# Designing a minibinder for a bacterial ABM domain protein

## The target and the starting design

Our target is an ABM domain-containing protein from bacteria, and the sequence here may be one domain of it. The binder is a minibinder, a single small chain of 64 residues. Everything I show, structures and outcomes alike, is computed; none of it has been checked at the bench.

Target sequence: MIGAVTVSRFEIPVGKDREYEEMLRSFGDEVADDKGFVATSVWQDIDSPHKFMRVTAFRDFDSLFSSYDEMVASGFLEAAVEKWGIAPDVMRVEPVARHGVGVEQFRTHDVMSLSIRAMEPGYGDEWIEKMKYNFEEVSVLPGMEGWFIGRSDEVEDEIVGMVSWDTEEACRRTIPDSVHYDIRVFRRYR

Starting binder sequence: MRRATVRDLKVVRRDGRRTARVWLDLDGEPAPRDVRVLFTIPDPAYATVEVDGELVLVELERER

The predicted pose of the binder on its target:
Amino acid sequence: MIGAVTVSRFEIPVGKDREYEEMLRSFGDEVADDKGFVATSVWQDIDSPHKFMRVTAFRDFDSLFSSYDEMVASGFLEAAVEKWGIAPDVMRVEPVARHGVGVEQFRTHDVMSLSIRAMEPGYGDEWIEKMKYNFEEVSVLPGMEGWFIGRSDEVEDEIVGMVSWDTEEACRRTIPDSVHYDIRVFRRYR
Amino acid sequence: MRRATVRDLKVVRRDGRRTARVWLDLDGEPAPRDVRVLFTIPDPAYATVEVDGELVLVELERER
Repeated sequence: MIGAVTVSRFEIPVGKDREYEEMLRSFGDEVADDKGFVATSVWQDIDSPHKFMRVTAFRDFDSLFSSYDEMVASGFLEAAVEKWGIAPDVMRVEPVARHGVGVEQFRTHDVMSLSIRAMEPGYGDEWIEKMKYNFEEVSVLPGMEGWFIGRSDEVEDEIVGMVSWDTEEACRRTIPDSVHYDIRVFRRYR
Repeated sequence: MRRATVRDLKVVRRDGRRTARVWLDLDGEPAPRDVRVLFTIPDPAYATVEVDGELVLVELERER
């Protein structure tokens, strides 16, 4: 059971990803034995190769809070910034709806879309229902493996959507040509 | 990591970044500042933020 998710977005200089692999691996090592940790995966933005995303699943928010509090107390985050210059944007996300392969299992797929939209206050539920409808429409298409909708625990009415696909083409055919919110397409990074 | 205390921390997303506007005294220069929020913990209430390339651990003042 997944009760809390972090979506951590950060940047690594283009062409320096081999130099940063210790940092990427050490996060996994740091959280792997934490109570309530379920899974973590790293993704690279296809159109912006310096942009990365880490998705980490926990059984509940208490586990998430404890894990991140330990990283602060141990000096892990400060050391990462000092040594690597990484200042991640870490969203706390409450799961709302899901279908198919869960965020804890996305590592079996090569491509994922991420959407983040901060709605005007009071409009988050309307957007969630719209996303559910749209995601259900694509769930029958070839190559779709699963989808996830969540709500930010911090930013009012900020909604997160993730859909996993077996190919970039399958993913991109479902993305509108123009939207007023951020949609990015990622490829699994190891 | 430098530490600071604030009275309130309301996180919003602006230009694709999570930010907050907080009153911070940095190097003897107290001012309202826009900070980039890296992550937050609600209990005990604190956040790790970035301002001018520097990390600051921001703790919320206890009310009582």

The site combines helices, strand residues and short loops. Its greasy part includes the target's Phe65, Tyr68, Val72, Leu77, Val81, Ala87, Pro88 and Val90. Around that lie many acids: Asp62, Asp69, Glu78, Glu82, Asp89, Glu154 and Glu158. Two arginines, Arg9 and Arg92, add some positive charge.

The starting binder meets this surface mainly with strands. Leu38, Phe39 and Ile41 on its strand 4 face greasy target residues, while Arg13 and Arg18 reach the acids. Each variant below changes the best design so far, and a change is kept only if the new design ranks better.

## Leu38 to Phe

Leu38 sits on binder strand 4. It lies against the target's Ala87, and its backbone pairs with the backbone of Val90. The edit puts an aromatic ring there.

The variant ranks worse, so Leu38 stays. Phe38 keeps both of those contacts, but others vanish: Val11 leaves Val155, Arg18 loses a backbone hydrogen bond to Asp89, and Arg36 lets go of the Ala87 backbone. The bulkier ring may fit less easily here.

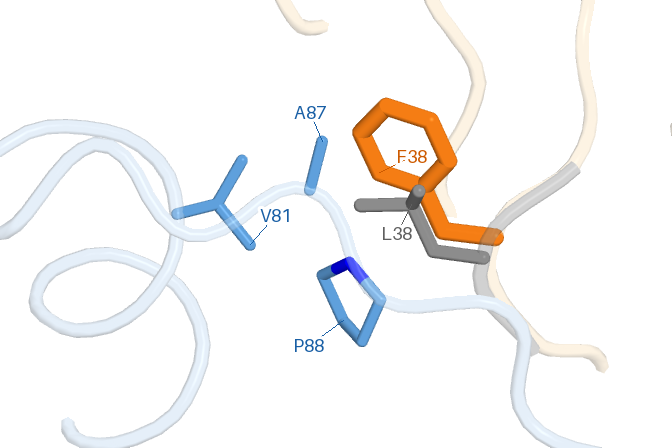
Leu38 to Phe, with the old side chain in gray, the new one in orange, and the target's Val81, Ala87 and Pro88 in blue. Throughout, dashed lines are the polar contacts of just the one model drawn; the text goes by what most predictions agree on, which may be fewer bonds.

## Arg36 to Leu, Phe39 to Leu, Leu57 to Pro

Arg36 and Phe39 are on strand 4. Arg36's side chain hydrogen-bonds to the backbone of the target's Ala87, and Phe39 nestles among Tyr68, Val72, Leu77 and Val90. Leu57, on strand 6, has no lasting contact with the target.

This is a far poorer predicted binder, and the edits are dropped. The model no longer places the complex with confidence, so there are no new contacts to read. Proline lacks the backbone NH that strands use for pairing, so Pro57 may disturb the fold, but the three edits can't be separated.

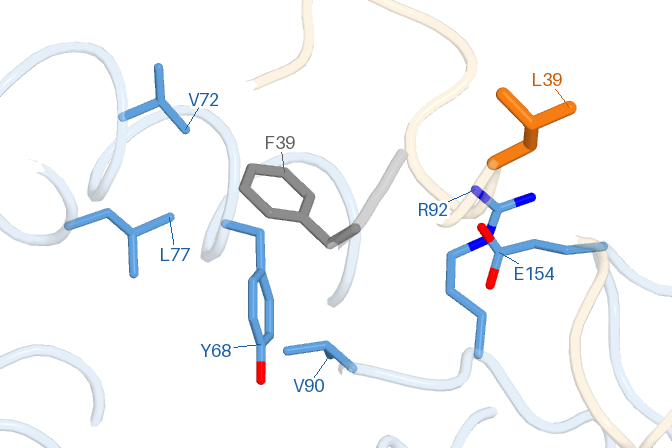
Phe39 to Leu, with the variant laid onto the earlier design's pose, near the target's Tyr68, Val72, Leu77, Val90, Arg92 and Glu154.

## Lys10 to Glu, Val11 to Thr, Leu55 to Pro

Lys10 and Val11 share a loop. Lys10 only grazes the target's Glu156, and Val11 rests against Val155. Leu55, on strand 6, touches Val81.

The predicted effect is strongly negative, and the best design so far stands. Again the model finds no reliable placement. Glu10 would bring negative charge towards an acid, which is one plausible cause among three edits.

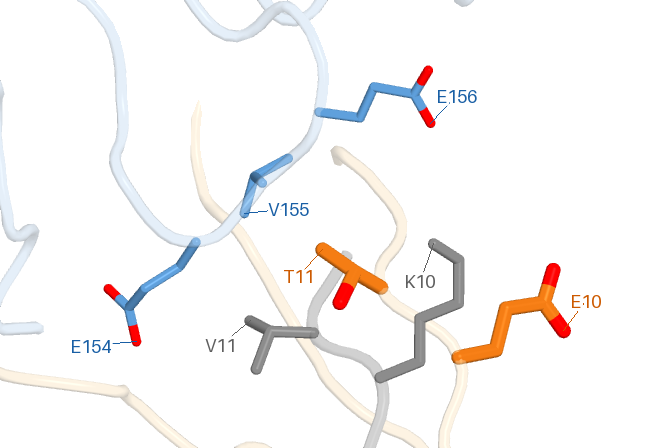
Lys10 to Glu and Val11 to Thr, with the variant laid onto the earlier design's pose, near the target's Glu154, Val155 and Glu156.

## Arg13 to His

Arg13, on strand 2, forms salt bridges with the target's Asp89 and Glu158 and lies along Ile116 and Glu158. It also sits near the target's Arg9, an unfavorable pairing of like charges. Does histidine, shorter and usually neutral, do better?

It comes out behind in the prediction, and Arg13 remains. His13 still touches Glu158 and hydrogen-bonds to it, but both salt bridges and the Ile116 contact are gone. Losing a full positive charge beside two acids probably costs more than easing the strain with Arg9 returns.

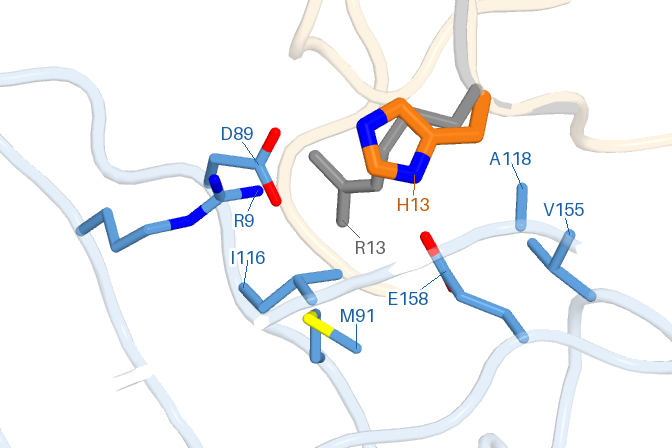
Arg13 to His, near the target's Arg9, Asp89, Met91, Ile116, Ala118, Val155 and Glu158.

## Lys10 to His, Arg18 to His, Thr40 to His

Three histidines arrive together. Lys10 makes only a marginal contact with the target's Glu156. Arg18, on strand 3, has salt bridges to Asp89 and Glu154, and its side chain also bonds to the backbone of Val90. Thr40, on strand 4, hydrogen-bonds to Arg92 and Glu154.

Predicted binding is reduced, and none of the three is kept. His18 finds hydrogen bonds to Asp89 and Glu158, and His40 keeps Glu154 but loses its side-chain bond to Arg92. His10 touches nothing lasting. A few contacts appear elsewhere, yet Arg13 loses its salt bridge to Asp89. The likeliest cost is weaker positive charge facing the acids, though the edits came as a set.

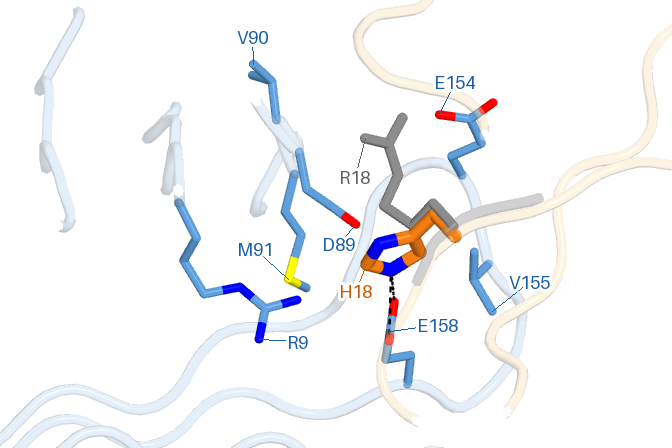
Arg18 to His, near the target's Arg9, Asp89, Val90, Met91, Glu154, Val155 and Glu158.

## Met1 to Val, Arg13 to Trp

Met1 lies at the start of the chain, against the target's Glu78, with a backbone hydrogen bond to it. Arg13 holds its salt bridges to Asp89 and Glu158.

The variant ranks far worse, and both residues stay as they were. The predicted complex loses its definition. Tryptophan is large and uncharged, so it can't answer those acids as arginine does; the share owed to Val1 is unknown.

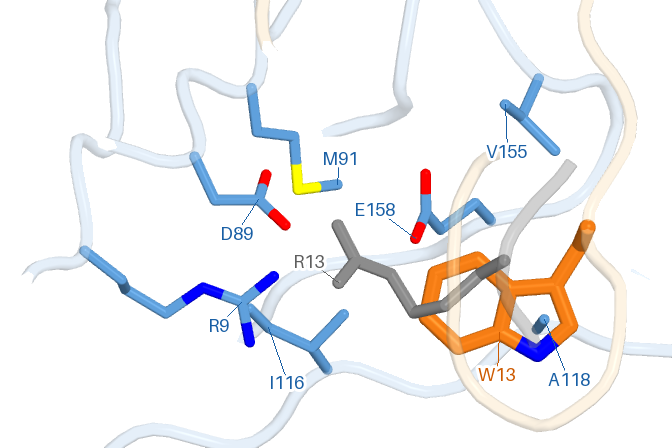
Arg13 to Trp, near the target's Arg9, Asp89, Met91, Ile116, Ala118, Val155 and Glu158.

## Arg18 to Glu, Leu38 to Val

Arg18 bridges the target's Asp89 and Glu154. Leu38 covers Ala87. One edit reverses a charge, and the other trims a greasy side chain.

This variant falls far behind in the prediction, so neither edit carries forward. No trustworthy pose remains. Glu18 would face two acids with a third negative charge, and repulsion is a natural suspect, though Val38 may contribute.

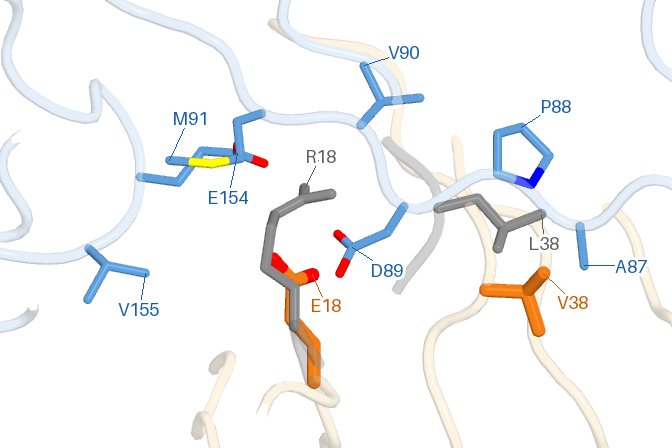
Arg18 to Glu and Leu38 to Val, near the target's Ala87, Pro88, Asp89, Val90, Met91, Glu154 and Val155.

## Arg13 to Ile, Leu38 to Arg, Thr40 to Asn

Arg13 bridges the target's Asp89 and Glu158, Leu38 sits on Ala87, and Thr40 bonds to Arg92 and Glu154. The edits swap charge for grease at 13, grease for charge at 38, and one polar residue for another at 40.

It is a far poorer predicted binder, and the best design so far is unchanged. The interface can't be placed reliably. The first two swaps both run against their surroundings, which may explain the drop, but nothing here isolates them.

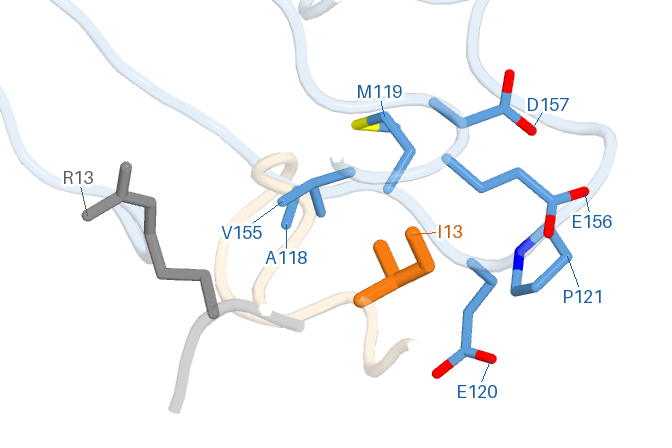
Arg13 to Ile, with the variant laid onto the earlier design's pose, near the target's Ala118, Met119, Glu120, Pro121, Val155, Glu156 and Asp157.

## Pro44 to Arg

Pro44 is in the loop between strands 4 and 5 and makes no lasting contact with the target. The edit gives that loop a long, positive side chain.

The variant ranks better and becomes the best design so far. Arg44 forms a salt bridge with the target's Asp69. Leu38 also reaches Pro88, Tyr46 reaches Leu77, and Thr48 reaches Val81. There are losses too: Met1 leaves the side of Glu78, Val11 leaves Val155, and Arg18 drops its backbone bond to Asp89. As a lone edit, it earns the credit, and the new pairing of opposite charges is the likely reason.

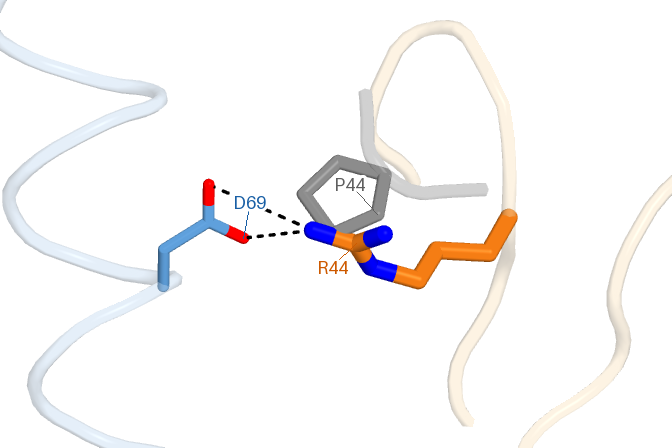
Pro44 to Arg, with the old binder laid onto the new pose, near the target's Asp69.

## Phe39 to Thr, Val56 to Tyr, Leu57 to Ile

Phe39 now touches the target's Tyr68 and Val90. On strand 6, Val56 skims Val81 and Glu82, while Leu57 contacts Leu77, Glu78 and Val81 and has a backbone hydrogen bond to Glu82.

Predicted binding is reduced, and the edits are left behind. Yet the contacts hardly change: Thr39 and Tyr56 touch the same residues as before, and Ile57 adds Glu82. Met1 and Arg18 even gain contacts. The contact list doesn't explain this result. Threonine offers less greasy surface than phenylalanine, which may matter.

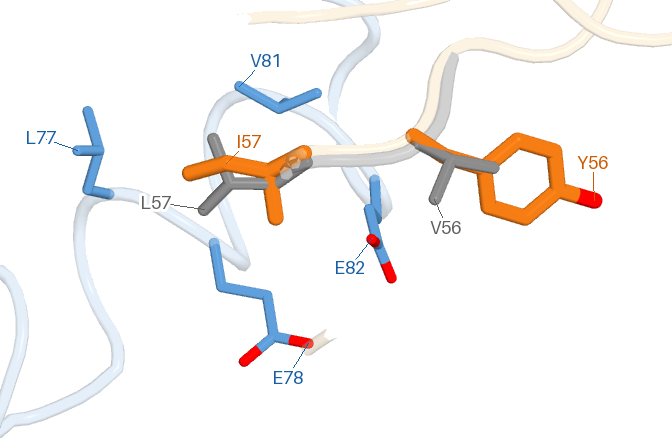
Val56 to Tyr and Leu57 to Ile, near the target's Leu77, Glu78, Val81 and Glu82.

## Arg18 to Trp, Arg36 to Trp

Arg18 bridges the target's Asp89 and Glu154 and bonds to the Val90 backbone. Arg36 lies on Ala87 and bonds to its backbone. Both become tryptophan.

The predicted effect is strongly negative, and both arginines stay. Trp18 rests on Val155 instead, and Trp36 finds no lasting partner. Leu55 gains Ala87, but Met1 loses its backbone bond to Glu78, and Tyr46 loses Leu77. The probable cause is two positive charges removed from an acidic neighborhood.

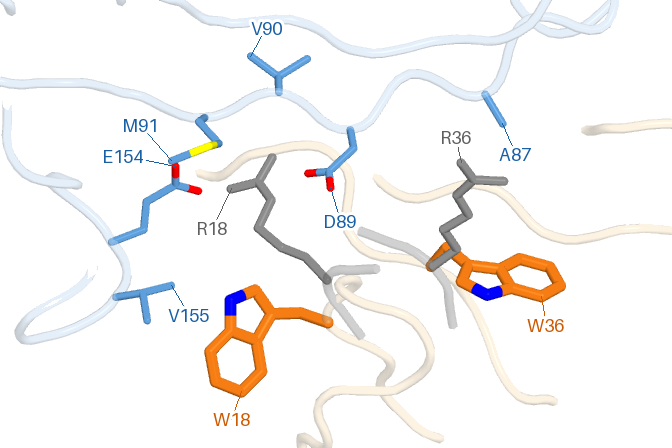
Arg18 to Trp and Arg36 to Trp, near the target's Ala87, Asp89, Val90, Met91, Glu154 and Val155.

## Arg13 to Gln, Leu38 to Phe, Pro42 to Glu

Arg13 still bridges the target's Asp89 and Glu158. Leu38 lies on Ala87 and Pro88, and Pro42, in the loop after strand 4, sits against Phe65.

The variant ranks far worse, and nothing is carried over. The model loses a dependable pose. Together the edits remove a positive charge and add a negative one at an acidic site, a plausible cause. Phe38 also ranks worse when tested alone.

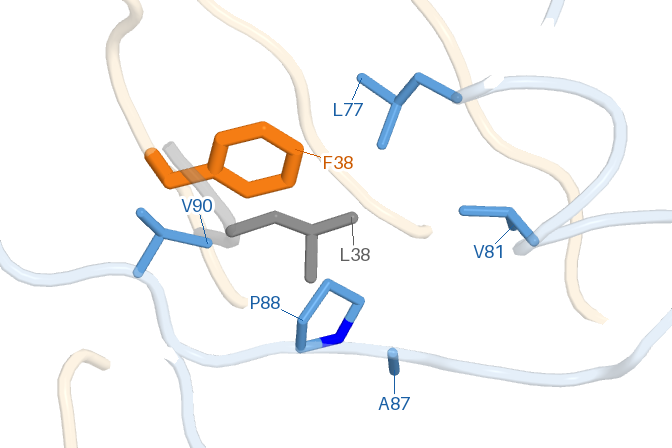
Leu38 to Phe, with the variant laid onto the earlier design's pose, near the target's Leu77, Val81, Ala87, Pro88 and Val90.

## Leu38 to Met, Asp43 to Arg

Leu38 covers the target's Ala87 and Pro88, with its backbone paired to Val90. Asp43, next to Arg44 in the loop, has no lasting contact.

This pair comes out ahead in the prediction and is the best design so far. Met38 keeps its old contacts and adds Leu77 and Val81. Arg43 makes no lasting contact in this model, and Arg36 loses its hold on Ala87. Methionine's long, flexible, greasy side chain suits this patch, but removing an acid at 43 may also help, and the pair can't be split.

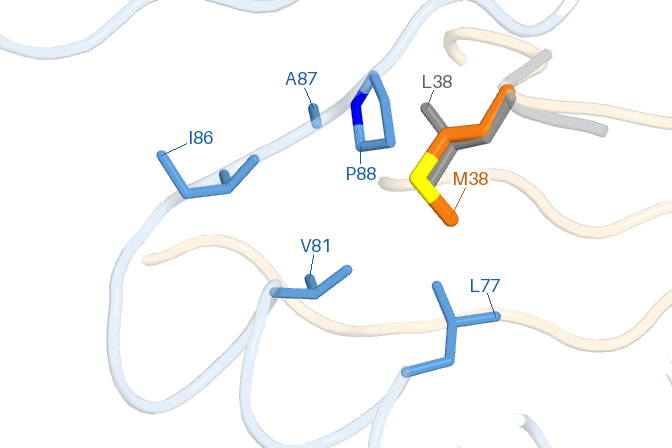
Leu38 to Met, near the target's Leu77, Val81, Ile86, Ala87 and Pro88.

## Phe39 to Ile, Tyr46 to Leu, Thr48 to Leu

Phe39 touches the target's Tyr68, Leu77 and Val90. On strand 5, Tyr46 meets Val72 and Leu77, and Thr48 meets Val81. All three become branched, greasy residues.

The variant is a better predicted binder, and all three edits are kept. The binder settles into a somewhat different position. Ile39 keeps its contacts and adds Pro88, while Leu46 and Leu48 make only light contact. Arg3 gains a salt bridge with Glu78, Val11 regains Val155, and Arg13 regains Ile116. Arg13 loses Asp89 but moves away from Arg9, and Met1 loses its backbone bond to Glu78. A better greasy fit at 39 is possible, but the shift blurs the credit.

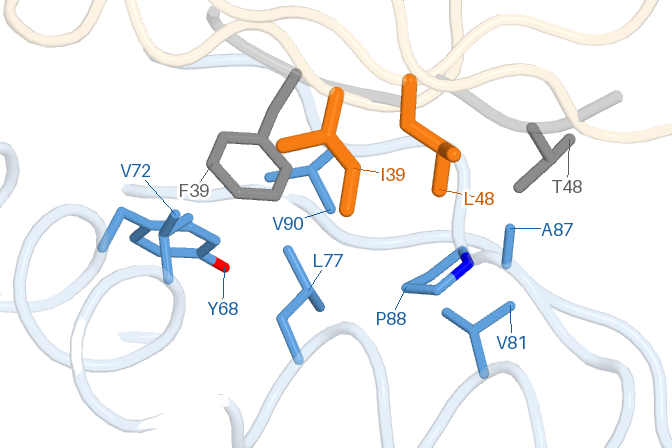
Phe39 to Ile and Thr48 to Leu, near the target's Tyr68, Val72, Leu77, Val81, Ala87, Pro88 and Val90.

## Arg43 to Asn, Leu55 to Pro

In the best design so far, Arg43 is fully engaged: it has salt bridges to the target's Asp62 and Asp69, a hydrogen bond to Ser66, and contact with Phe65. Leu55 rests on Ala87.

The variant ranks worse, so both edits are dropped. Asn43 keeps only a hydrogen bond to Asp69, and Pro55 touches Val81 instead. Met1 gains Glu82, but Arg18 and Arg36 both lose salt bridges to Asp89. Asparagine's missing charge is a likely factor, with proline's share unresolved.

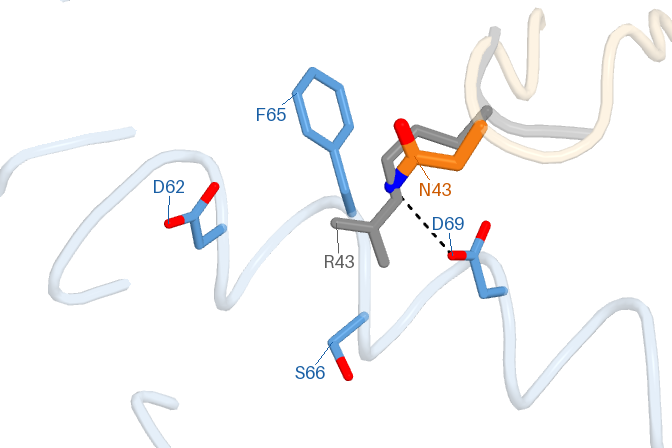
Arg43 to Asn, near the target's Asp62, Phe65, Ser66 and Asp69.

## Arg18 to Asp, Arg36 to Tyr

Arg18 bridges the target's Asp89 and Glu154, bonds to the Val90 backbone, and lies on Met91 and Val155. Arg36 now has its own salt bridge with Asp89.

Predicted binding is greatly reduced, and the arginines remain. No pose can be trusted. Asp18 would probably be repelled by the acids that Arg18 attracts, while Tyr36 gives up a second positive charge.

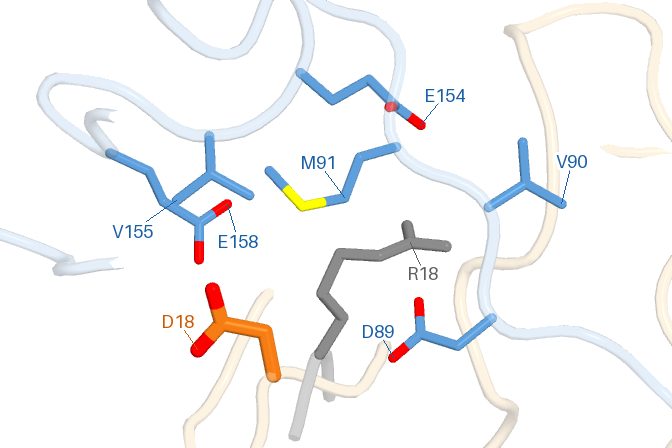
Arg18 to Asp, near the target's Asp89, Val90, Met91, Glu154, Val155 and Glu158.

## Arg43 to Asp, Arg44 to Glu

Arg43 bridges the target's Asp62 and Asp69. Arg44 hydrogen-bonds to the Asp69 backbone and lies along Asp69, Val72 and Ala73. Both charges are reversed.

The variant ranks far worse, and the best design so far stands. The predicted placement falls apart. Two acids facing acids should repel, which fits the drop, though the pair doesn't show which matters more.

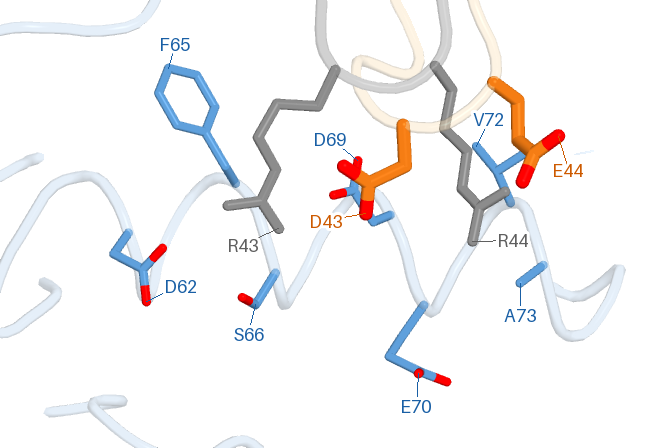
Arg43 to Asp and Arg44 to Glu, with the variant laid onto the earlier design's pose, near the target's Asp62, Phe65, Ser66, Asp69, Glu70, Val72 and Ala73.

## The overall best design

The best design overall is the one carrying Met38, Ile39, Arg43, Arg44, Leu46 and Leu48. It ranks far better than the starting design, and its interface is predicted with confidence.

Final binder sequence: MRRATVRDLKVVRRDGRRTARVWLDLDGEPAPRDVRVMITIPRRALALVEVDGELVLVELERER

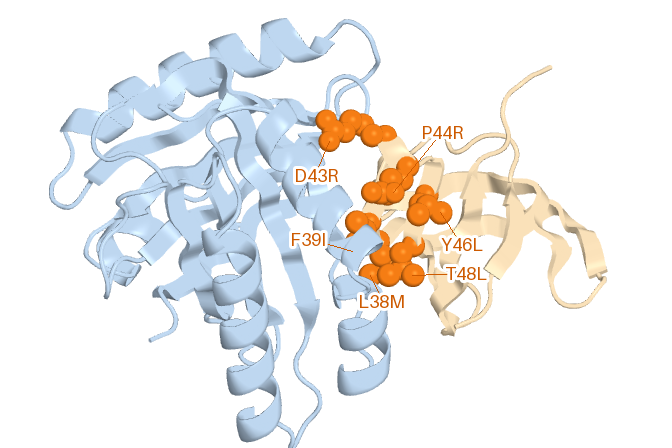
The whole final complex, with the target in pale blue, the binder in pale orange, and the side chains that differ from the start as orange spheres.

## What this target wants from a binder

The predictions favor positive charge where the target is acidic. Arginine at 13 and 18 faces Asp89, Glu154 and Glu158, and every replacement tried at either position ranks worse. Only Arg13 to His was tested alone, so the other cases are less certain. Arginine at 36 looks useful too, always with that same doubt.

The loop at 43 and 44 favors arginine towards Asp62 and Asp69. The evidence is clearest at 44, where a single edit improves the ranking.

Strand 4 favors greasy side chains that fit. At 38, methionine appears in a better-ranked pair, while phenylalanine ranks worse even alone. At 39, isoleucine belongs to a better-ranked set, whereas the sets with leucine or threonine rank worse. Threonine at 40, which bonds to Arg92 and Glu154, is best left alone on present evidence.

What to avoid? Above all, acids facing the target's acids: every set that adds one ranks far worse. Be wary, too, of proline in strand 6, since every set containing it ranks worse, though none tests it alone. And treat all of this as a guide to what the model prefers, until someone measures binding.